The target is a bacterial HNH domain-containing protein: MTNNNNSILGYHSKYHSKPTNCQLCMRKISLTFHHLIPKKMHRRTFFRKTHTRDALNQGIWICRKCHSGLHKLFDEMTLAKQFNTLEKLKQNTAVQKHVTWVAKQKVTD

The starting antibody Fv, with each chain numbered sequentially, is: VH: QVQLVQSGAEVKKPGASVKVSCKAFGYTFTDSFMHWVRQAPGQGLEWVGPIYLKDGDTKYAQKFQGRVTMTRDTSISTAYMELSRLRSDDTAVYYCARLVYDYKTGVSMVWGQGTMVTVSS VL: DIQMTQSPSSVSASVGDRVTIACRASQDIGIVLNWYQQRPGKAPQLLIYAADFLASGVPSRFSGSGSGTDFTLTINSLQPEDFATYYCQQDLDDPYTFGGGTKLEIK

The two are predicted to dock like this:
């Protein structure tokens, strides 16, 4: 059985293979896992009623600078409701400003 | 080079429906959102909603909920916005638009030429 | 909904002038604010995104600033092609909303 769904769609379970590059800035650097619906939101009745456990555990692998940037730009409810896919994040102009800046940073790890 | 071409002007009576098309050229159609924005004569811009072209996911501004339907046909690279139960205050130019980004050159936005929809009795 | 308020609603200016346009959000939107230019009879064009980044192909006489609730578009050394209407817009939260516009007219 192939792993195409986890890799090709840009969404991963935390327990599936990790990509080589940050899924936002594309740098080859240490990655962190970002739940597209942040874990604090998993306890909310709305998300429990509208999502399976597998859907709640979907995420992307992004570098620390990209990950920190998302949480500086948006609170966790906004992330969970408005930016719950990789493409929604990529289509936001403030995310693109941050990601463009991160992409130019030197890799020091 | 991305280009968006919209269908021609429409004149409609109150209570009718209109369907505006937006055909994309010169880029991958399905990996983006198409946004719909309208502008009444002499007025400002108003966001109607987006459609994600890959799967058809949509989110309409509240005031249009129940009257607007956005669809797409990926085989001909075309997005559609249909507005029903038209009234005179729906008279506007309707634009389609999409974000284009490149990590080297930054962000730009491509707009269709606009489609005038006139609702008159 | 997040309301966007622009001021002034219109301004008259001469070629070479410096013009400042203000935009205020009804709640904190961080830097998630864009500026659009619309020339008469034309579709809008993205001018500035994320408060202060120039969109591709936009001349350096345009600049943006601000964060939170208060934002400013500045045009240095106004050119004839800059006489247009300018809109701010937030893309933080649905529905995305525009300011009412500022019409820049030749004096």
């Amino acid at each position: 059985m192939t792993n195409n769904n986890n890799s090709i769609l840009g969404y991963h379970s935390k327990y599936h293979s990790k990509p080589t590059n940050c899924q936002l800035c594309m740098r080859k650097i240490s990655l962190t896992f970002h739940h597209l619906i942040p874990k604090k939101m998993h306890r909310r009745t709305f998300f429990r009623k509208t999502h399976t456990r597998d859907a709640l555990n979907q995420g992307i692998w992004i570098c620390r600078k990209c990950h920190s940037g998302l949480h500086k730009l948006f609170d966790e409810m906004t992330l969970a409701k408005q930016f719950n896919t990789l493409e929604k994040l990529k289509q936001n102009t403030a995310v693109q400003k941050h990601v463009t800046w991160v992409a130019k940073q030197k890799v020091t790890d | 080079q991305v280009q968006l071409v919209q269908s021609g002007a429409e004149v409609k009576k109150p209570g009718a429906s209109v369907k505006v098309s937006c055909k994309a050229f010169g880029y991958t159609f399905t990996d983006s959102f198409m946004h719909w924005v309208r502008q009444a004569p002499g007025q400002g811009l108003e966001w109607v909603g987006p459609i994600y072209l890959k799967d058809g996911d949509t989110k309409y501004a509240q005031k249009f909920q129940g009257r607007v339907t956005m669809t797409r046909d990926t085989s001909i690279s075309t997005a559609y916005m249909e507005l029903s139960r038209l009234r005179s205050d729906d008279t506007a130019v309707y634009y389609c638009a999409r974000l284009v980004y490149d990590y080297k050159t930054g962000v730009s936005m491509v707009w269709g030429q606009g489609t005038m929809v006139t609702v008159s009795s | 909904d997040i309301q966007m308020t622009q001021s002034p609603s219109s301004v008259s200016a001469s070629v070479g002038d410096r013009v400042t346009i203000a935009c205020r959000a009804s709640q904190d939107i961080g830097i998630v604010l864009n500026w659009y230019q619309q020339r008469p009879g034309k579709a809008p064009q993205l001018l500035i995104y994320a408060a202060d980044f120039l969109a591709s192909g936009v001349p350096s006489r345009f600049s943006g600033s601000g964060s939170g609730t208060d934002f400013t578009l500045t045009i240095n050394s106004l050119q004839p092609e800059d006489f247009a209407t300018y809109y701010c817009q937030q893309d933080l939260d649905d529905p995305y909303t525009f300011g009412g516009g500022t019409k820049l007219e030749i004096k």

Every complex described here is a computed model, and every outcome is a prediction drawn from those models, not a measurement.

Light-chain Val32 rests against target Ala94, and light-chain Phe53 against target Lys97. What happens when both become acidic in V32E+F53E?

Result: Predicted affinity is lower, and the variant has no reliable placement on the target. Losing nonpolar packing may outweigh any attraction to the lysine. The starting design remains the parent.

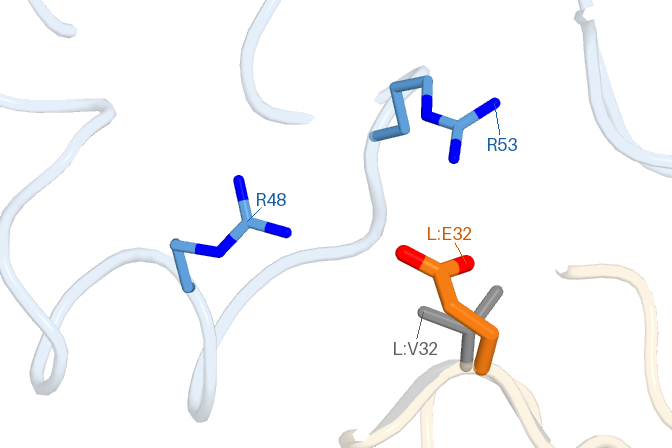
Light-chain V32E with the old binder overlaid on the new pose, showing the old side chain in gray, the new one in orange, and target Arg48 and Arg53 in blue. The close-ups each come from a single predicted structure, whose polar contacts are dashed; only those that persist from model to model count as bonds in the text.

Heavy-chain Asp102, in CDR-H3, makes no consistent contact with the target. Does D102S matter?

Result: The variant is a far better predicted binder and becomes the parent. The serine makes no consistent contact either, and a backbone hydrogen bond from light-chain Ala50 to target Lys97 disappears, so contacts do not explain the gain. Removing the charge may help the loop settle.

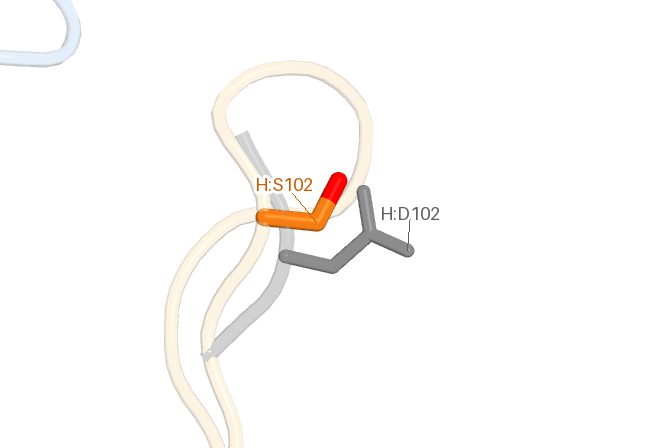
Heavy-chain D102S, with no target residue near enough to draw.

Heavy-chain Tyr103 lies against target Ala103, while light-chain Tyr49, in the framework, meets target Thr93 and Lys97. How does heavy-chain Y103D + light-chain Y49G fare?

Result: Predicted affinity is about the same, and the parent stays. Both positions lose most or all of their contact, and light-chain Asp91 loses a hydrogen bond to target Thr93. New packing between light-chain Phe53 and target Thr100 may compensate.

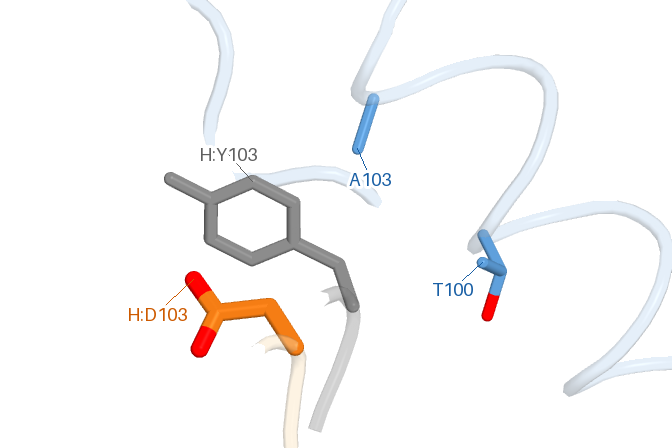
Heavy-chain Y103D beside target Thr100 and Ala103.

Light-chain Val32 touches target Ala94, and light-chain Asp94 grazes target Gln82. What does adding a carbon to each, in V32I+D94E, do?

Result: Little changes in predicted affinity, and neither mutation is kept. The isoleucine also reaches target Phe74, while the glutamate still only brushes target Gln82. Both sites seem to accept a slightly larger residue of similar chemistry.

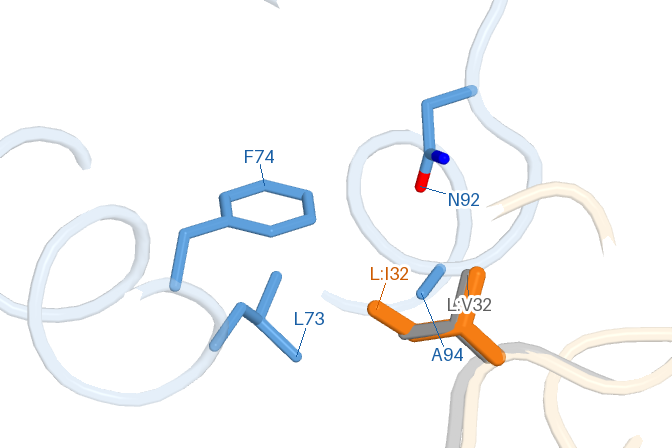
Light-chain V32I among target Leu73, Phe74, Asn92 and Ala94.

Light-chain Ile31, in CDR-L1, sits against target Leu73. What comes of the larger hydrophobic side chain in I31W?

Result: This is a far poorer predicted binder, and the isoleucine stays. No dependable pose emerges, perhaps because the rigid indole ring cannot fit where the branched side chain does.

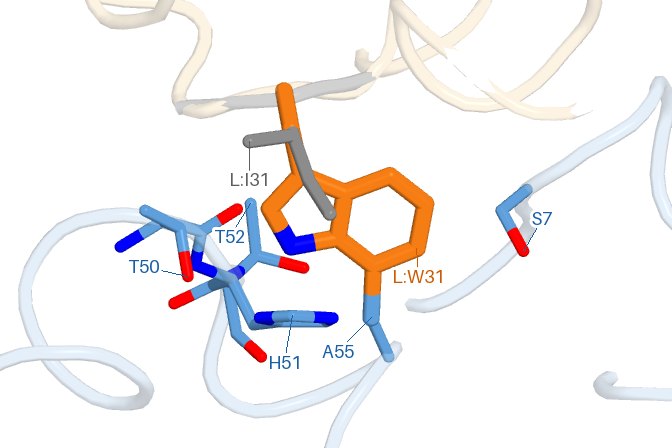
Light-chain I31W, with the old binder overlaid on the new pose, near target Ser7, Thr50, His51, Thr52 and Ala55.

Heavy-chain Tyr103 contacts target Ala103, and light-chain Asp52, in CDR-L2, forms a salt bridge with target Lys97. What do you expect from heavy-chain Y103R + light-chain D52S?

Result: Predicted affinity is much lower, so the pair is dropped. The arginine touches target Met26 and Ala103 and hydrogen bonds to the backbone of target Cys25, but the serine makes no lasting contact. The lost salt bridge is a plausible cause, although the arginine could also be costly.

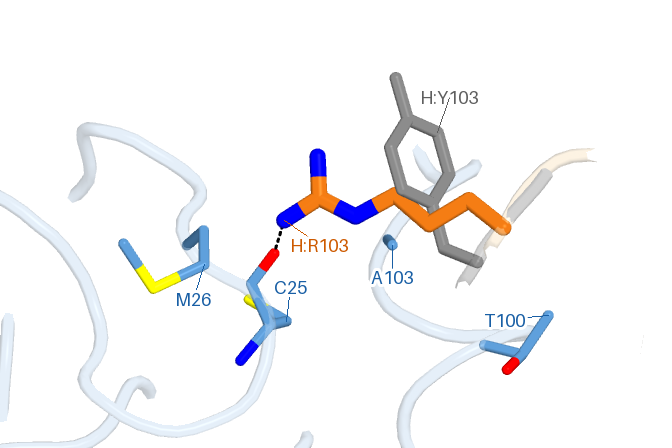
Heavy-chain Y103R with target Cys25, Met26, Thr100 and Ala103.

Light-chain I31F+D94N puts a phenyl ring in place of the isoleucine touching target Leu73 and neutralizes the aspartate near target Gln82. How does it compare with the parent?

Result: The variant is a much poorer predicted binder, with an uncertain pose, and is set aside. Together with the tryptophan variant, it suggests that aromatic bulk is unwelcome at light-chain position 31, though the asparagine's effect is not isolated.

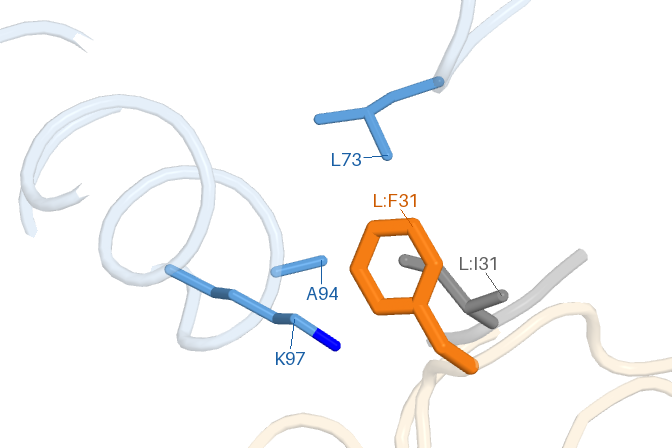
Light-chain I31F with target Leu73, Ala94 and Lys97.

Heavy-chain Phe33, in CDR-H1, spreads across target Glu87, Lys88 and Gln91. Light-chain Asp93, in CDR-L3, hydrogen bonds to target Gln82. What follows from heavy-chain F33P + light-chain D93S?

Result: Predicted affinity is higher, and both mutations enter the parent. The proline keeps only the contact with target Gln91, the serine just brushes target Gln82, and heavy-chain Tyr52 now reaches target Lys88. These contacts do not clearly explain the gain. A stiffer loop or one less negative charge could each contribute.

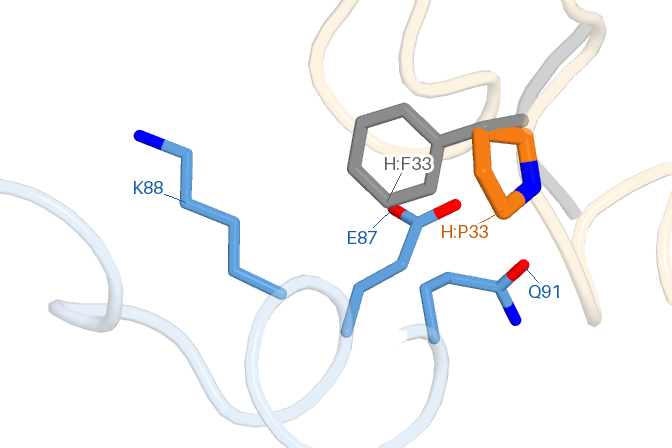
Heavy-chain F33P facing target Glu87, Lys88 and Gln91.

Light-chain Gly30, in CDR-L1, has no regular partner on the target. What does giving it an amide side chain, in G30N, change?

Result: Predicted affinity holds roughly level, so the parent keeps glycine. The asparagine hydrogen bonds to the backbone of target Lys72 and Leu73, and heavy-chain Tyr101 gains a bond to the backbone of target Lys90. Such bonds may only repay the cost of displacing water.

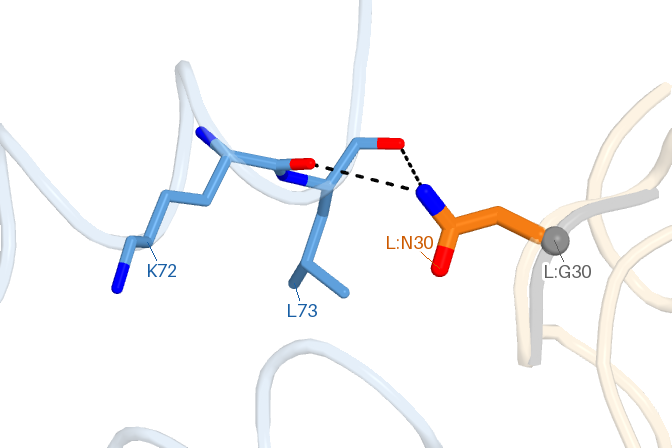
Light-chain G30N next to target Lys72 and Leu73.

Heavy-chain Leu99, in CDR-H3, nestles against target Gln91 and Thr93. What if L99A trims it to a methyl group?

Result: Predicted affinity is far lower, and the leucine is retained. The antibody finds no convincing pose, which suggests that alanine leaves a gap and offers no interaction in exchange.

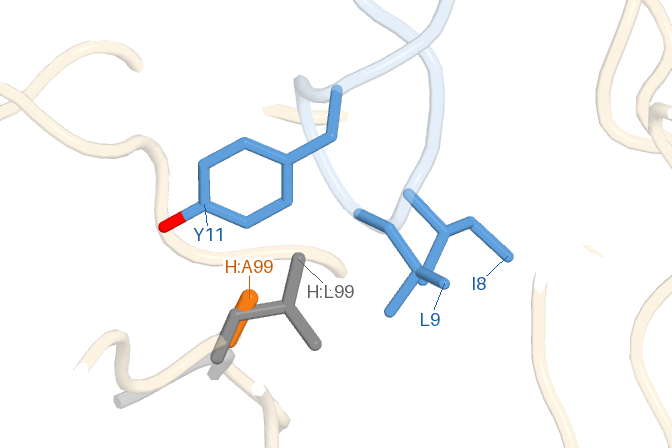
Heavy-chain L99A, with the old binder overlaid on the new pose, near target Ile8, Leu9 and Tyr11.

Heavy-chain Leu53, in CDR-H2, only skims target Glu87. Does L53Y make a difference?

Result: The variant is a comparable predicted binder and is not carried forward. The tyrosine is just as marginal a neighbor of target Glu87, although heavy-chain Lys54 picks up a contact with target Leu9. The position probably lies too near the rim to matter much.

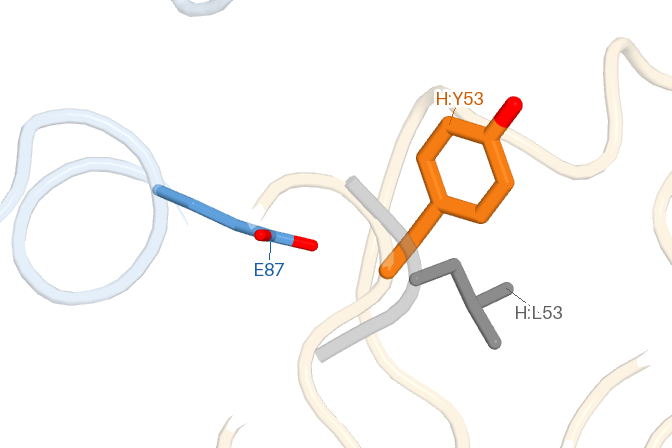
Heavy-chain L53Y beside target Glu87.

Heavy-chain Thr30 lightly contacts target Glu87, while heavy-chain Tyr101 lies along target Lys90, Gln91 and Gln96. How does T30R+Y101N turn out?

Result: It is a far poorer predicted binder, without a trustworthy pose, and the parent is unchanged. Asparagine probably cannot replace the tyrosine's broad contact surface, but the arginine may share the blame.

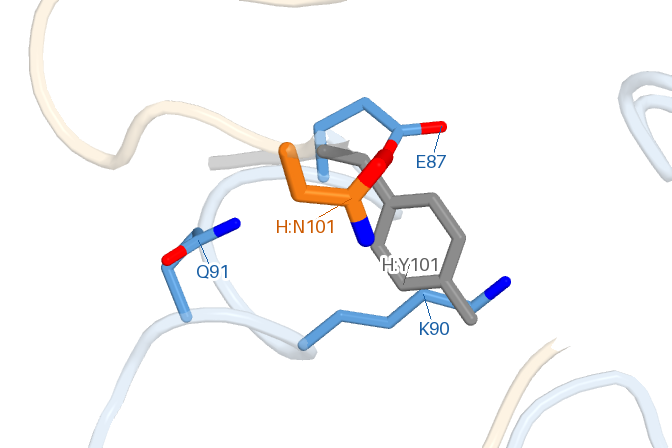
Heavy-chain Y101N, with the old binder overlaid on the new pose, near target Glu87, Lys90 and Gln91.

Heavy-chain L99N + light-chain G30N places asparagines where the leucine meets target Gln91 and Thr93 and where the glycine lacks a partner. Which way does predicted affinity go?

Result: Predicted affinity is higher, and this variant becomes the parent. Heavy-chain Asn99 hydrogen bonds to target Gln96, and light-chain Asn30 to the backbone of target Lys72. Heavy-chain Tyr101 gains hydrogen bonds to the backbone of target Gln96 and Thr100, and to that threonine's side chain.

Because light-chain G30N alone changes little, the gain likely depends on heavy-chain L99N, by itself or in combination. Unlike alanine, asparagine keeps much of leucine's size, and its amide suits these polar neighbors.

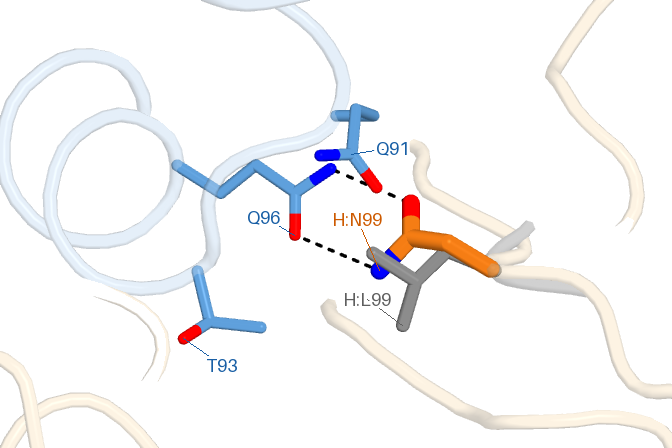
Heavy-chain L99N among target Gln91, Thr93 and Gln96.

In this parent, light-chain Ser93 hydrogen bonds to target Gln82, as does the backbone of light-chain Asp94. What is the effect of S93D+D94E?

Result: The variant is a poorer predicted binder and is not kept. Both bonds survive, and the new aspartate also presses against target Gln82. Elsewhere, heavy-chain Asp55 comes close to the like-charged target Glu87, and heavy-chain Tyr101 loses its bond to the backbone of target Gln96. The added charge may shift the antibody into a less favorable fit.

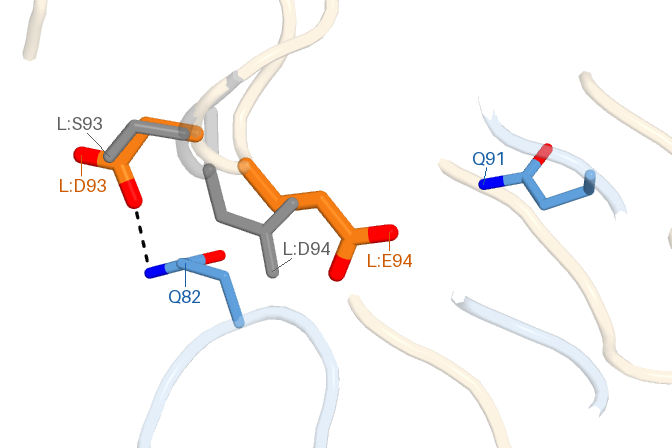
Light-chain S93D+D94E with target Gln82 and Gln91.

Heavy-chain Pro33 touches target Gln91, and light-chain Asp94 bonds through its backbone to target Gln82. Where does heavy-chain P33F + light-chain D94E land?

Result: Predicted affinity is essentially unchanged, and the parent stays. The phenylalanine regains target Glu87 and Lys88, and the backbone bond persists. However, heavy-chain Tyr52 leaves target Lys88, and light-chain Tyr96 loses a hydrogen bond to target Gln91, so gains and losses may cancel. Since light-chain D94E appears in two neutral variants, the preceding variant's loss more likely comes from light-chain S93D.

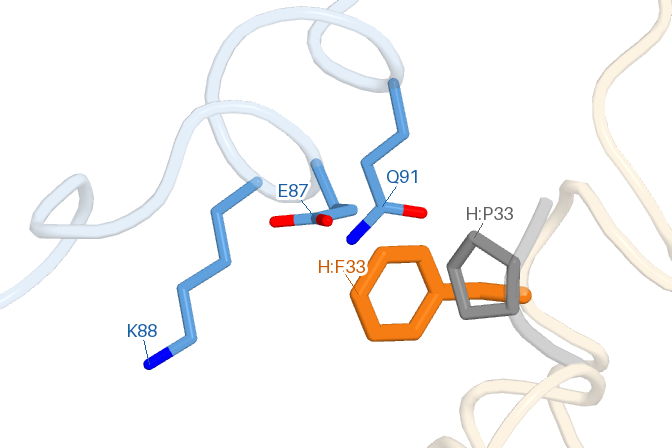
Heavy-chain P33F facing target Glu87, Lys88 and Gln91.

The best design overall, a far better predicted binder than the start and one with a confidently modeled interface, carries heavy-chain F33P+L99N+D102S and light-chain G30N+D93S: VH: QVQLVQSGAEVKKPGASVKVSCKAFGYTFTDSPMHWVRQAPGQGLEWVGPIYLKDGDTKYAQKFQGRVTMTRDTSISTAYMELSRLRSDDTAVYYCARNVYSYKTGVSMVWGQGTMVTVSS VL: DIQMTQSPSSVSASVGDRVTIACRASQDINIVLNWYQQRPGKAPQLLIYAADFLASGVPSRFSGSGSGTDFTLTINSLQPEDFATYYCQQDLSDPYTFGGGTKLEIK

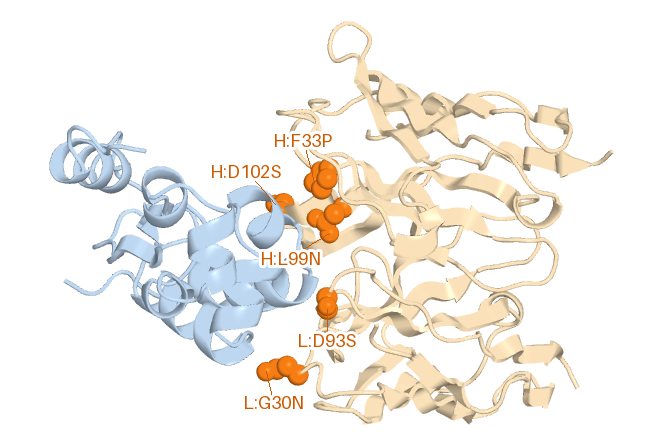
The whole final complex, with the target in pale blue, the binder in pale orange, and side chains that differ from the start as orange spheres.

The predictions favor a binder that meets the target's largely helical stretch from Gln91 to Thr100 with well-fitted polar groups. At heavy-chain position 99, that means a medium-sized side chain, preferably asparagine bonding to target Gln96, with heavy-chain Tyr101 adding both packing and hydrogen bonds. In the final model, light-chain Asn34 and Asp91 hold target Thr93, while heavy-chain His35 and light-chain Tyr96 engage target Gln91, though no variant tests these four residues.

Around that center, the predictions favor branched aliphatic residues at light-chain positions 31 and 32, against target Leu73 and Ala94, and serine over aspartate at heavy-chain position 102. Less directly, paired mutations support light-chain Asp52 and Phe53 beside target Lys97, and a neutral light-chain Ser93 near target Gln82. Heavy-chain positions 33 and 53 and light-chain position 30 appear more forgiving.

The changes to avoid, by these predictions, are aromatic bulk at light-chain position 31 and alanine at heavy-chain position 99. The same probably goes for placing acids at both light-chain positions 32 and 53, removing the ring of heavy-chain Tyr101, or giving up the salt bridge to target Lys97. Extra contacts alone do not guarantee higher predicted affinity.